The target is a KTSC domain-containing protein from Granulicatella.

Target sequence: MYAMNRQLKSLKLFIEIIEKGHSIEFEFNGNLYRFSHINDEYVLINYTTKNELHFKTIEEVMEAESNGLNFQKIWKKLKILSIR

Starting nanobody binder, numbered sequentially along the chain: EVQLVESGGGLVQPGGSLRLSCAASGRTSGILIMAWYRQAPGKGRELVAGILLEEDTNYADSVKGRFTISRDNAKNTLYLQMNSLRPEDTAVYYCAAAESFDYDTGFDDEETWDYWGQGTLVTVSS

A model of the two together, with the target as the first chain:
């Protein structure tokens, strides 16, 4: 059967998916996350710790460093589970 | 709410080429993934190729190097360029689309797909 790589080809594709209104569910360092762009803000939910972070711009997201998660540095290390 | 209509099927000789199209209409902005499936007479339906947005593609081993899937989101149209056709490529080809994707199941699970077309017949024969 055909298996897709659990990594997206580029950070640009990752952002495009979010900007189109989808959400990406992923694992990082044992935690489950959901990242989305809804109502002109970016929302990162950590289901494991039940934390929720909000950003106004993609630049804020890319520069954020929180709990070891920095999208610009680690987007290739995310284990993508689903896109919804 | 989303309708898919395939076209471009027909009779072609071995070694020939065809290009299939699948026009999507309705509420298409949420479509994330699209695919071509095919069903030969007396067989189950099988994945031929899938695509995430316009970039990430996946192909059945039997068609790699011969078929190319592509998608034009501005036109809401999915394409399958089929080259070096063989008699075993004879099948009804179906377009499928979905608004979500689960990496554990991939493109192969028929339960993934929210929308299906009615199919277009491709016959490869002398």
């Amino acid at each position: 059967m055909y298996a897709m790589n659990r990594q997206l080809k580029s950070l640009k594709l990752f952002i495009e998916i979010i900007e189109k209104g989808h959400s990406i569910e992923f694992e990082f360092n044992g935690n489950l996350y959901r990242f989305s762009h809804i109502n002109d803000e970016y929302v990162l939910i950590n289901y494991t710790t039940k934390n929720e972070l909000h950003f106004k711009t993609i630049e804020e997201v890319m520069e954020a460093e929180s709990n070891g998660l920095n999208f610009q540095k680690i987007w290739k290390k995310l284990k993508i589970l689903s896109i919804r | 709410e989303v309708q898919l209509v395939e076209s471009g099927g027909g009779l072609v000789q071995p070694g020939g080429s065809l290009r299939l199209s699948c026009a999507a209409s309705g509420r298409t902005s949420g479509i994330l993934i699209m695919a071509w499936y095919r069903q030969a007479p007396g067989k189950g339906r099988e994945l031929v190729a899938g695509i995430l947005l316009e970039e990430d593609t996946n192909y059945a081993d039997s068609v790699k190097g011969r078929f190319t899937i592509s998608r034009d989101n501005a036109k809401n149209t999915l394409y399958l360029q089929m080259n070096s056709l063989r008699p075993e490529d004879t099948a009804v080809y179906y377009c499928a689309a979905a608004e979500s994707f689960d990496y554990d199941t991939g493109f192969d699970d028929e339960e993934t797909w929210d929308y299906w077309g009615q199919g277009t017949l491709v016959t490869v024969s002398s």

All structures and rankings here are computed rather than measured, so every change in binding is a prediction.

## Round 1

What happens when the binder takes L32V, L53W, D56F and Y103S together? L32 rests on target H22 and I83, L53 on a target helix, and D56 on target K9, while Y103 spans target M4, N5, R6, I80, L81 and I83.

Result: The variant ranks far worse than the starting design, which is kept. No reliable bound arrangement emerges. Losing the broad tyrosine contact is a plausible cause, but any of the four substitutions could contribute.

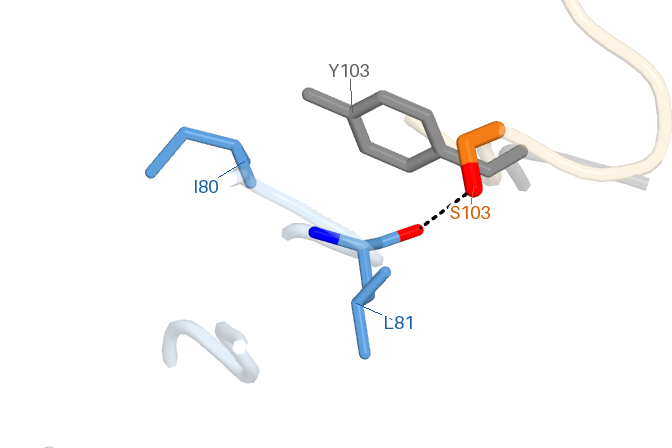
Y103S beside target I80 and L81 (blue), with the old side chain in gray, the new one in orange and the old binder superimposed on the new pose. In every panel, a dashed line is a polar contact in that particular model; a bond that most other predictions lack is treated as absent in the text.

## Round 2

How do G30D, L32E, L53Y and D108Y fare? Binder G30 grazes target H22, L32 covers target H22 and I83, L53 meets the target helix, and D108 contacts target M1 and Y2.

Result: They rank far worse, and the binder cannot be placed with confidence. Glutamate may be costly to bury against target I83, and tyrosine may crowd the helix, though neither is tested alone.

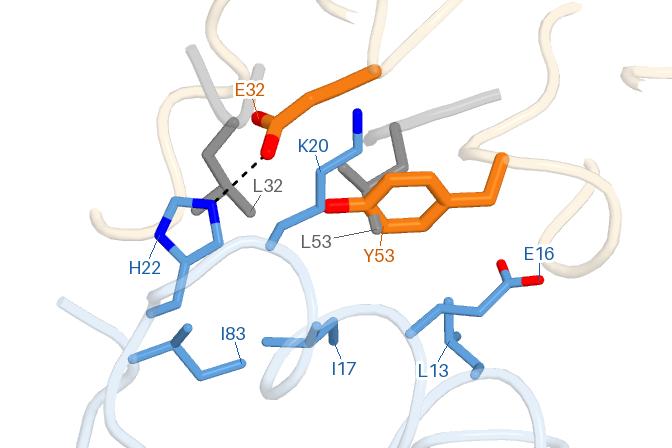
L53Y and L32E with target L13, E16, I17, K20, H22 and I83.

## Round 3

Binder E99 skims target H22 and R84, and binder S100 lies against that arginine. What do E99T and S100W do?

Result: The ranking hardly moves, so the starting design stays. Both new residues keep the old contacts, suggesting that the large tryptophan ring finds little extra surface to use.

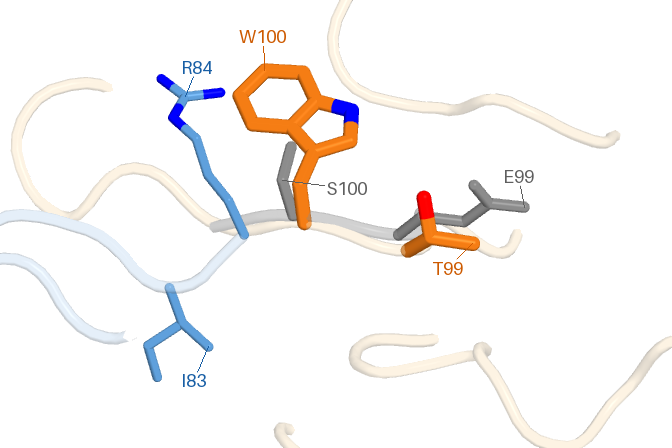
S100W and E99T near target I83 and R84.

## Round 4

Binder D56 sits against target K9. What comes of D56E, which lengthens the acid by one carbon?

Result: It ranks about the same and is not kept. The glutamate only brushes target Q7, L8, K9 and L13, while binder E55 gains contact with target L13, apparently an even trade.

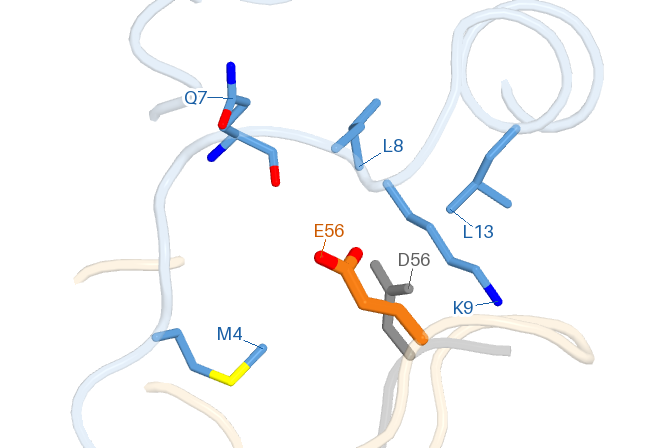
D56E among target M4, Q7, L8, K9 and L13.

## Round 5

E99R reverses the charge of a binder residue in faint contact with target H22 and R84. How does it compare?

Result: E99R ranks better and becomes the best design so far. The arginine's contacts are equally faint, but binder F107 now reaches target Y2. An indirect effect on the CDR3 loop or on overall charge is possible, since direct contacts at position 99 do not explain the gain.

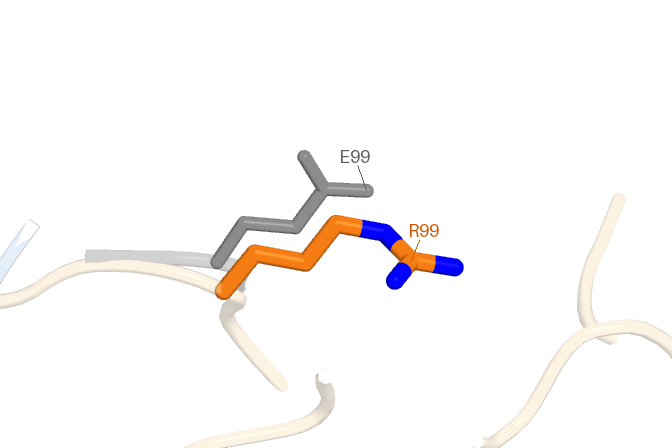
E99R, with no target residue near enough to be drawn.

## Round 6

The ring of binder F107 lies along target Y2, A3 and M4. What is the effect of F107M?

Result: The ranking is essentially unchanged, and F107 stays. Methionine retains only target M4, which binder L52 now also touches. A flexible nonpolar chain seems an adequate replacement for the ring.

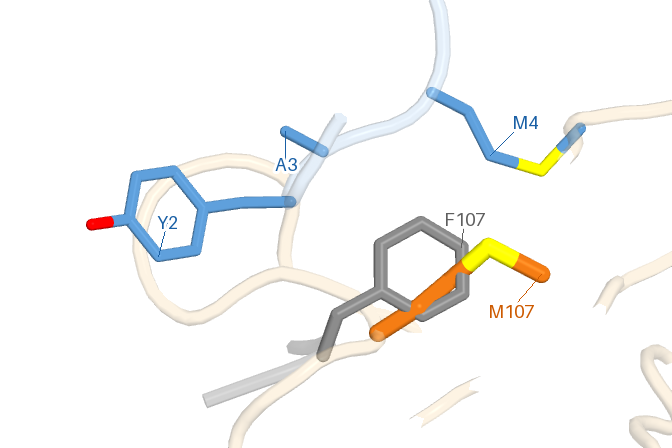
F107M beside target Y2, A3 and M4.

## Round 7

What follows from D56W, F101M, Y103I and D108E? Binder D56 contacts target K9 and L13, and D108 meets target M1. Binder F101 and Y103 both touch target M4 and form backbone hydrogen bonds with target I83 and L81, respectively.

Result: This set ranks worse and is dropped. Both backbone bonds survive and the tryptophan makes broad contact, but binder I103 no longer reaches target N5 or I83, and binder L52 also loses target I83. Thinner packing there may be responsible, although no substitution is isolated.

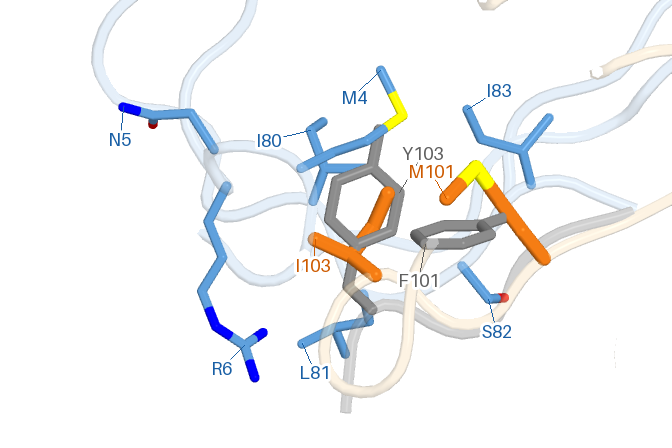
Y103I and F101M with target M4 to R6 and I80 to I83.

## Round 8

Binder L53 nestles among target L13, E16, I17 and K20, and the binder's F101 ring covers target M4. Where do L53H and F101G leave the design?

Result: It ranks far worse, with no dependable pose, and both are discarded. Histidine is more polar than leucine, while glycine removes a side chain and loosens the backbone, so either could undermine a nonpolar contact.

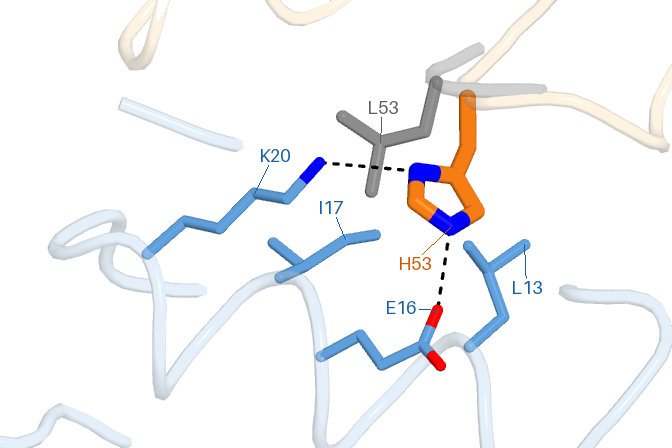
L53H with target L13, E16, I17 and K20.

## Round 9

Binder G30 lightly touches target H22, and binder I33 rests on target M4. How does the design respond to G30A and I33L?

Result: The pair ranks worse and is set aside. The new leucine only grazes target M4, while binder L52 loses target I83 and binder F107 loses target Y2. Altered branching or lost glycine flexibility may shift the surrounding loops.

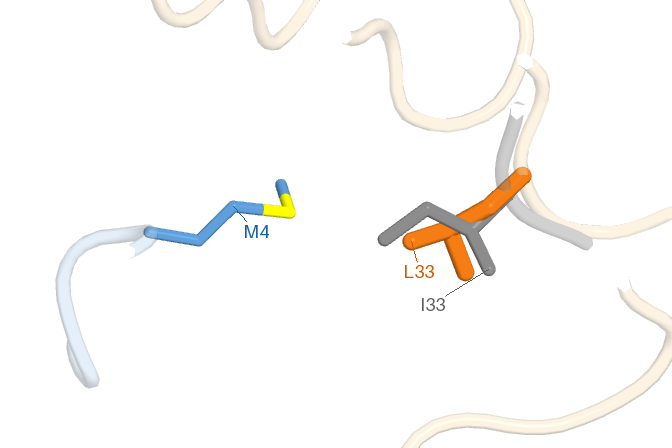
I33L next to target M4.

## Round 10

Neither T57 nor T105 of the binder touches the target consistently. What do T57A and T105R bring?

Result: Together they rank better, joining E99R in the best design so far. Neither new residue makes a lasting contact, so the contacts offer no explanation, and the credit cannot be divided.

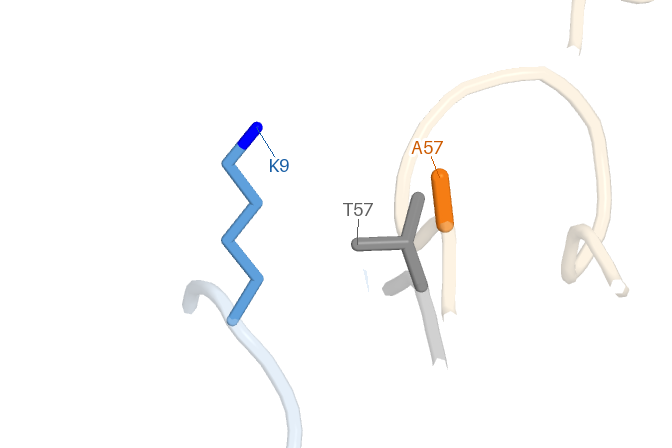
T57A with target K9.

## Round 11

Binder F101 leans on target M4 and pairs its backbone with target I83. How does F101I do alone?

Result: It ranks worse, so phenylalanine stays. Isoleucine keeps the backbone bond and packs against target I83, but gives up target M4, and binder L52 loses target I83. Those losses probably outweigh the new contact in this setting.

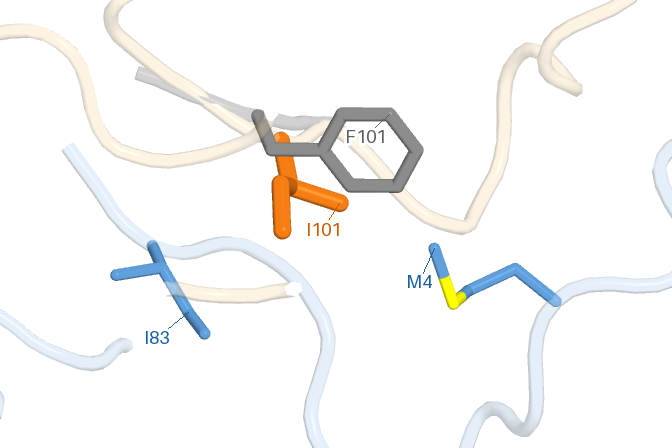
F101I with target M4 and I83.

## Round 12

Binder G30 has only a glancing contact with target H22. What does the long, charged side chain of G30K change?

Result: The variant ranks level with the best design so far and is not adopted. Lysine forms a hydrogen bond to the backbone of target G21, but such a bond at the rim may gain little over bonding to water.

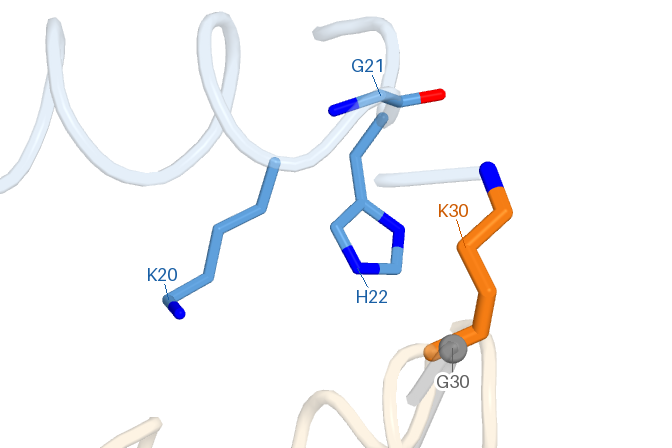
G30K near target K20, G21 and H22.

## Round 13

What if G30K is paired with D108E? At this stage, binder G30 just reaches target H22, and binder D108 just reaches target Y2.

Result: There is no appreciable change in rank, and neither is kept. The lysine again bonds to target G21, the glutamate skims target M1, and binder L53 loses target I17. The small gains and losses appear to cancel.

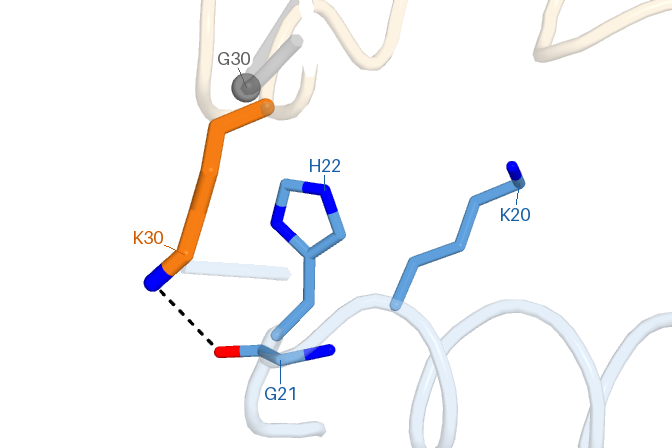
G30K alongside target K20, G21 and H22.

## Round 14

How do L53I, N58G, R99Q and S100D rank? Binder L53 lies on the target helix, N58 has no consistent partner, R99 brushes target H22 and R84, and S100 sits against target R84.

Result: They rank far worse and are rejected. The isoleucine keeps target L13, I17 and K20 but loses E16, and the aspartate touches target R84 without forming a salt bridge. Removing the previously helpful binder R99 or altering the fit to the helix could each matter.

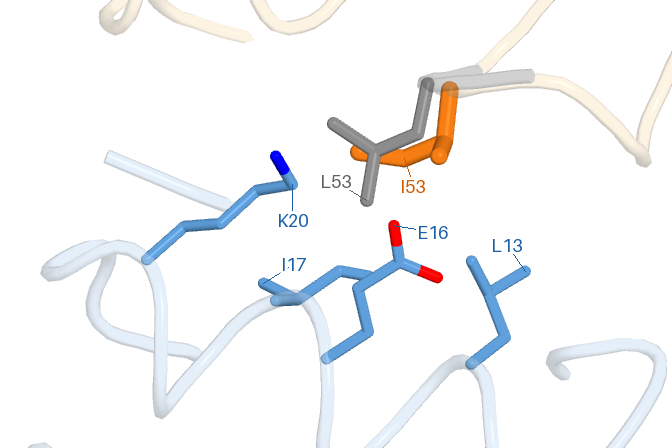
L53I against target L13, E16, I17 and K20.

## Round 15

Binder S100 contacts target R84, while binder Y103 bridges the target's M4 to R6 stretch and its strand residues I80, L81 and I83. What happens with S100W and Y103S?

Result: The design ranks far worse, and neither carries forward. Serine hydrogen-bonds to the backbone of target I80 and L81, but packs against only R6 and L81 of the target. Since S100W is tolerated alongside E99T in round 3, the missing tyrosine ring is the likelier cause.

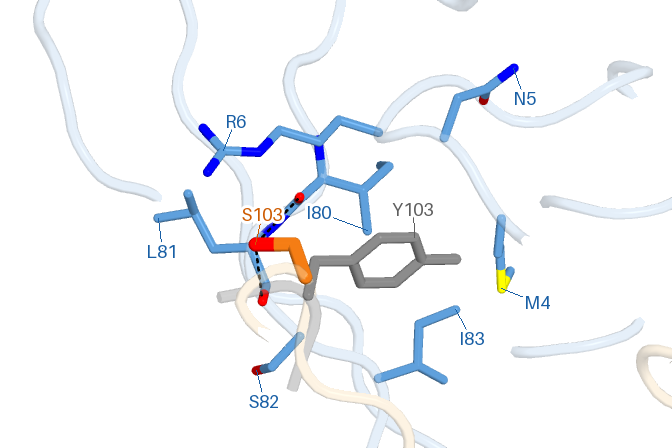
Y103S with target M4 to R6 and I80 to I83.

## Round 16

What is the outcome of R99E with F101I? Binder R99 is marginally in touch with target H22 and R84, and binder F101 engages target M4 and the backbone of target I83.

Result: This combination ranks worse and is dropped. As in round 11, the isoleucine loses target M4 and binder L52 loses target I83. The glutamate's contacts stay faint, and its share of the decline is unclear.

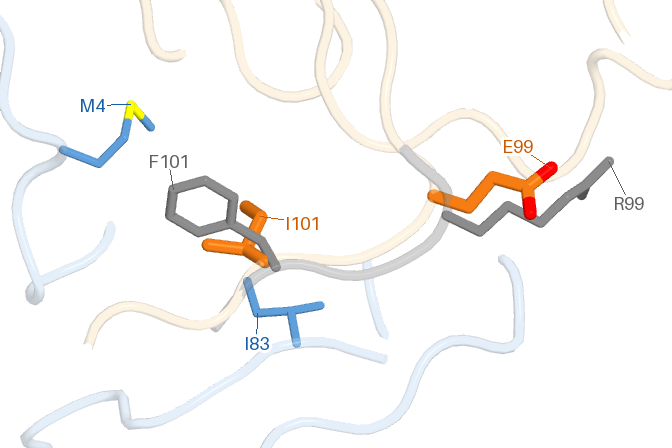
F101I and R99E with target M4 and I83.

## Round 17

How do G30K, F101I, F107M and D108E behave together? Binder G30 and D108 graze target H22 and Y2, respectively. Binder F101 and F107 share target M4, with F101 also bonding to target I83 and F107 touching target Y2.

Result: The set ranks better, and all four enter the best design so far. Binder I101 now packs against both target M4 and I83 and keeps its backbone bond, while M107 holds target M4. Binder K30 and E108 hydrogen-bond to the backbones of target G21 and Y2, respectively, and binder L52 adds target L13. None of these substitutions brings a gain in earlier rounds, so they probably depend on one another. Perhaps the slimmer methionine lets isoleucine reach target M4.

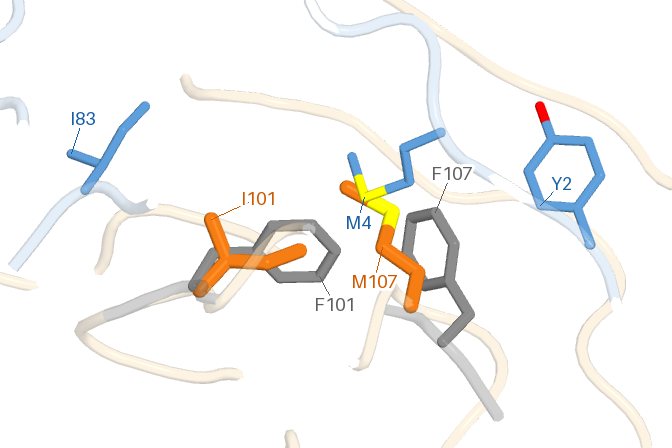
F101I and F107M around target Y2, M4 and I83.

## Round 18

Binder L32 rests on target H22 and I83. What does L32Q, similar in size but polar, do here?

Result: It ranks far worse, leaving no trustworthy pose, and leucine is retained. This single substitution suggests that the site needs a nonpolar side chain, likely because an amide would shed water without finding hydrogen-bond partners.

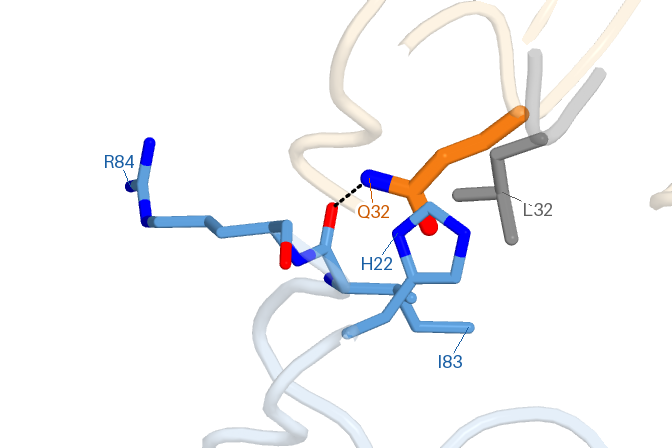
L32Q with target H22, I83 and R84.

## Round 19

Binder D56 meets target K9, and binder E108 both touches target Y2 and bonds to its backbone. How do D56E and E108I fare?

Result: The pair ranks far worse and is not kept. The new glutamate contacts target L8, K9 and L13, while the isoleucine touches target M1 and loses the bond to Y2. D56E alone makes little difference in round 4, which points to E108I, although that comparison rests on an earlier design.

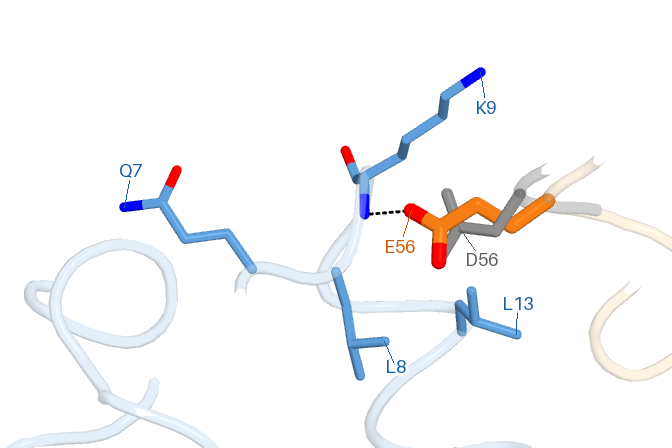
D56E beside target Q7, L8, K9 and L13.

## The final design

The best design overall comes from round 17 and carries G30K, T57A, E99R, F101I, T105R, F107M and D108E. It ranks far better than the start, and its interface is predicted with confidence.

Final sequence: EVQLVESGGGLVQPGGSLRLSCAASGRTSKILIMAWYRQAPGKGRELVAGILLEEDANYADSVKGRFTISRDNAKNTLYLQMNSLRPEDTAVYYCAAARSIDYDRGMEDEETWDYWGQGTLVTVSS

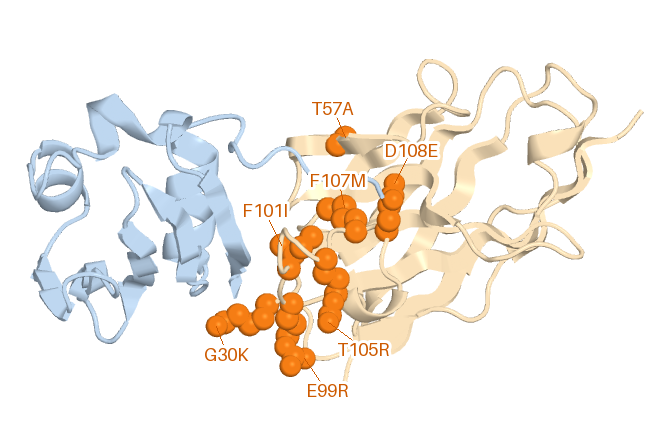
The final complex, with the target in pale blue, the binder in pale orange and side chains that differ from the start as orange spheres.

## What this target wants

The predictions favor a nonpolar core, with binder L32 on target H22 and I83, L52 on target L13 and I83, and L53 on the target helix. In CDR3, they favor backbone pairing of binder positions 101 and 103 with target I83 and L81, and a broad tyrosine ring at 103. Hydrophobic side chains at binder 101 and 107 should cover target M4, with isoleucine at 101 favored only in the company of K30, M107 and E108.

Around this core, the preferred binder has a salt bridge from D104 to target R6, and polar side chains at 30 and 108 that bond to the target backbone. Binder R99 and the pair A57 and R105 also improve predicted binding, despite little or no direct contact.

The clearest thing to avoid is a polar residue at binder position 32. With less certainty, because the substitutions come in groups, the predictions also disfavor replacing binder L53, shrinking Y103, losing contact with target M4, or putting a purely nonpolar side chain at binder 108.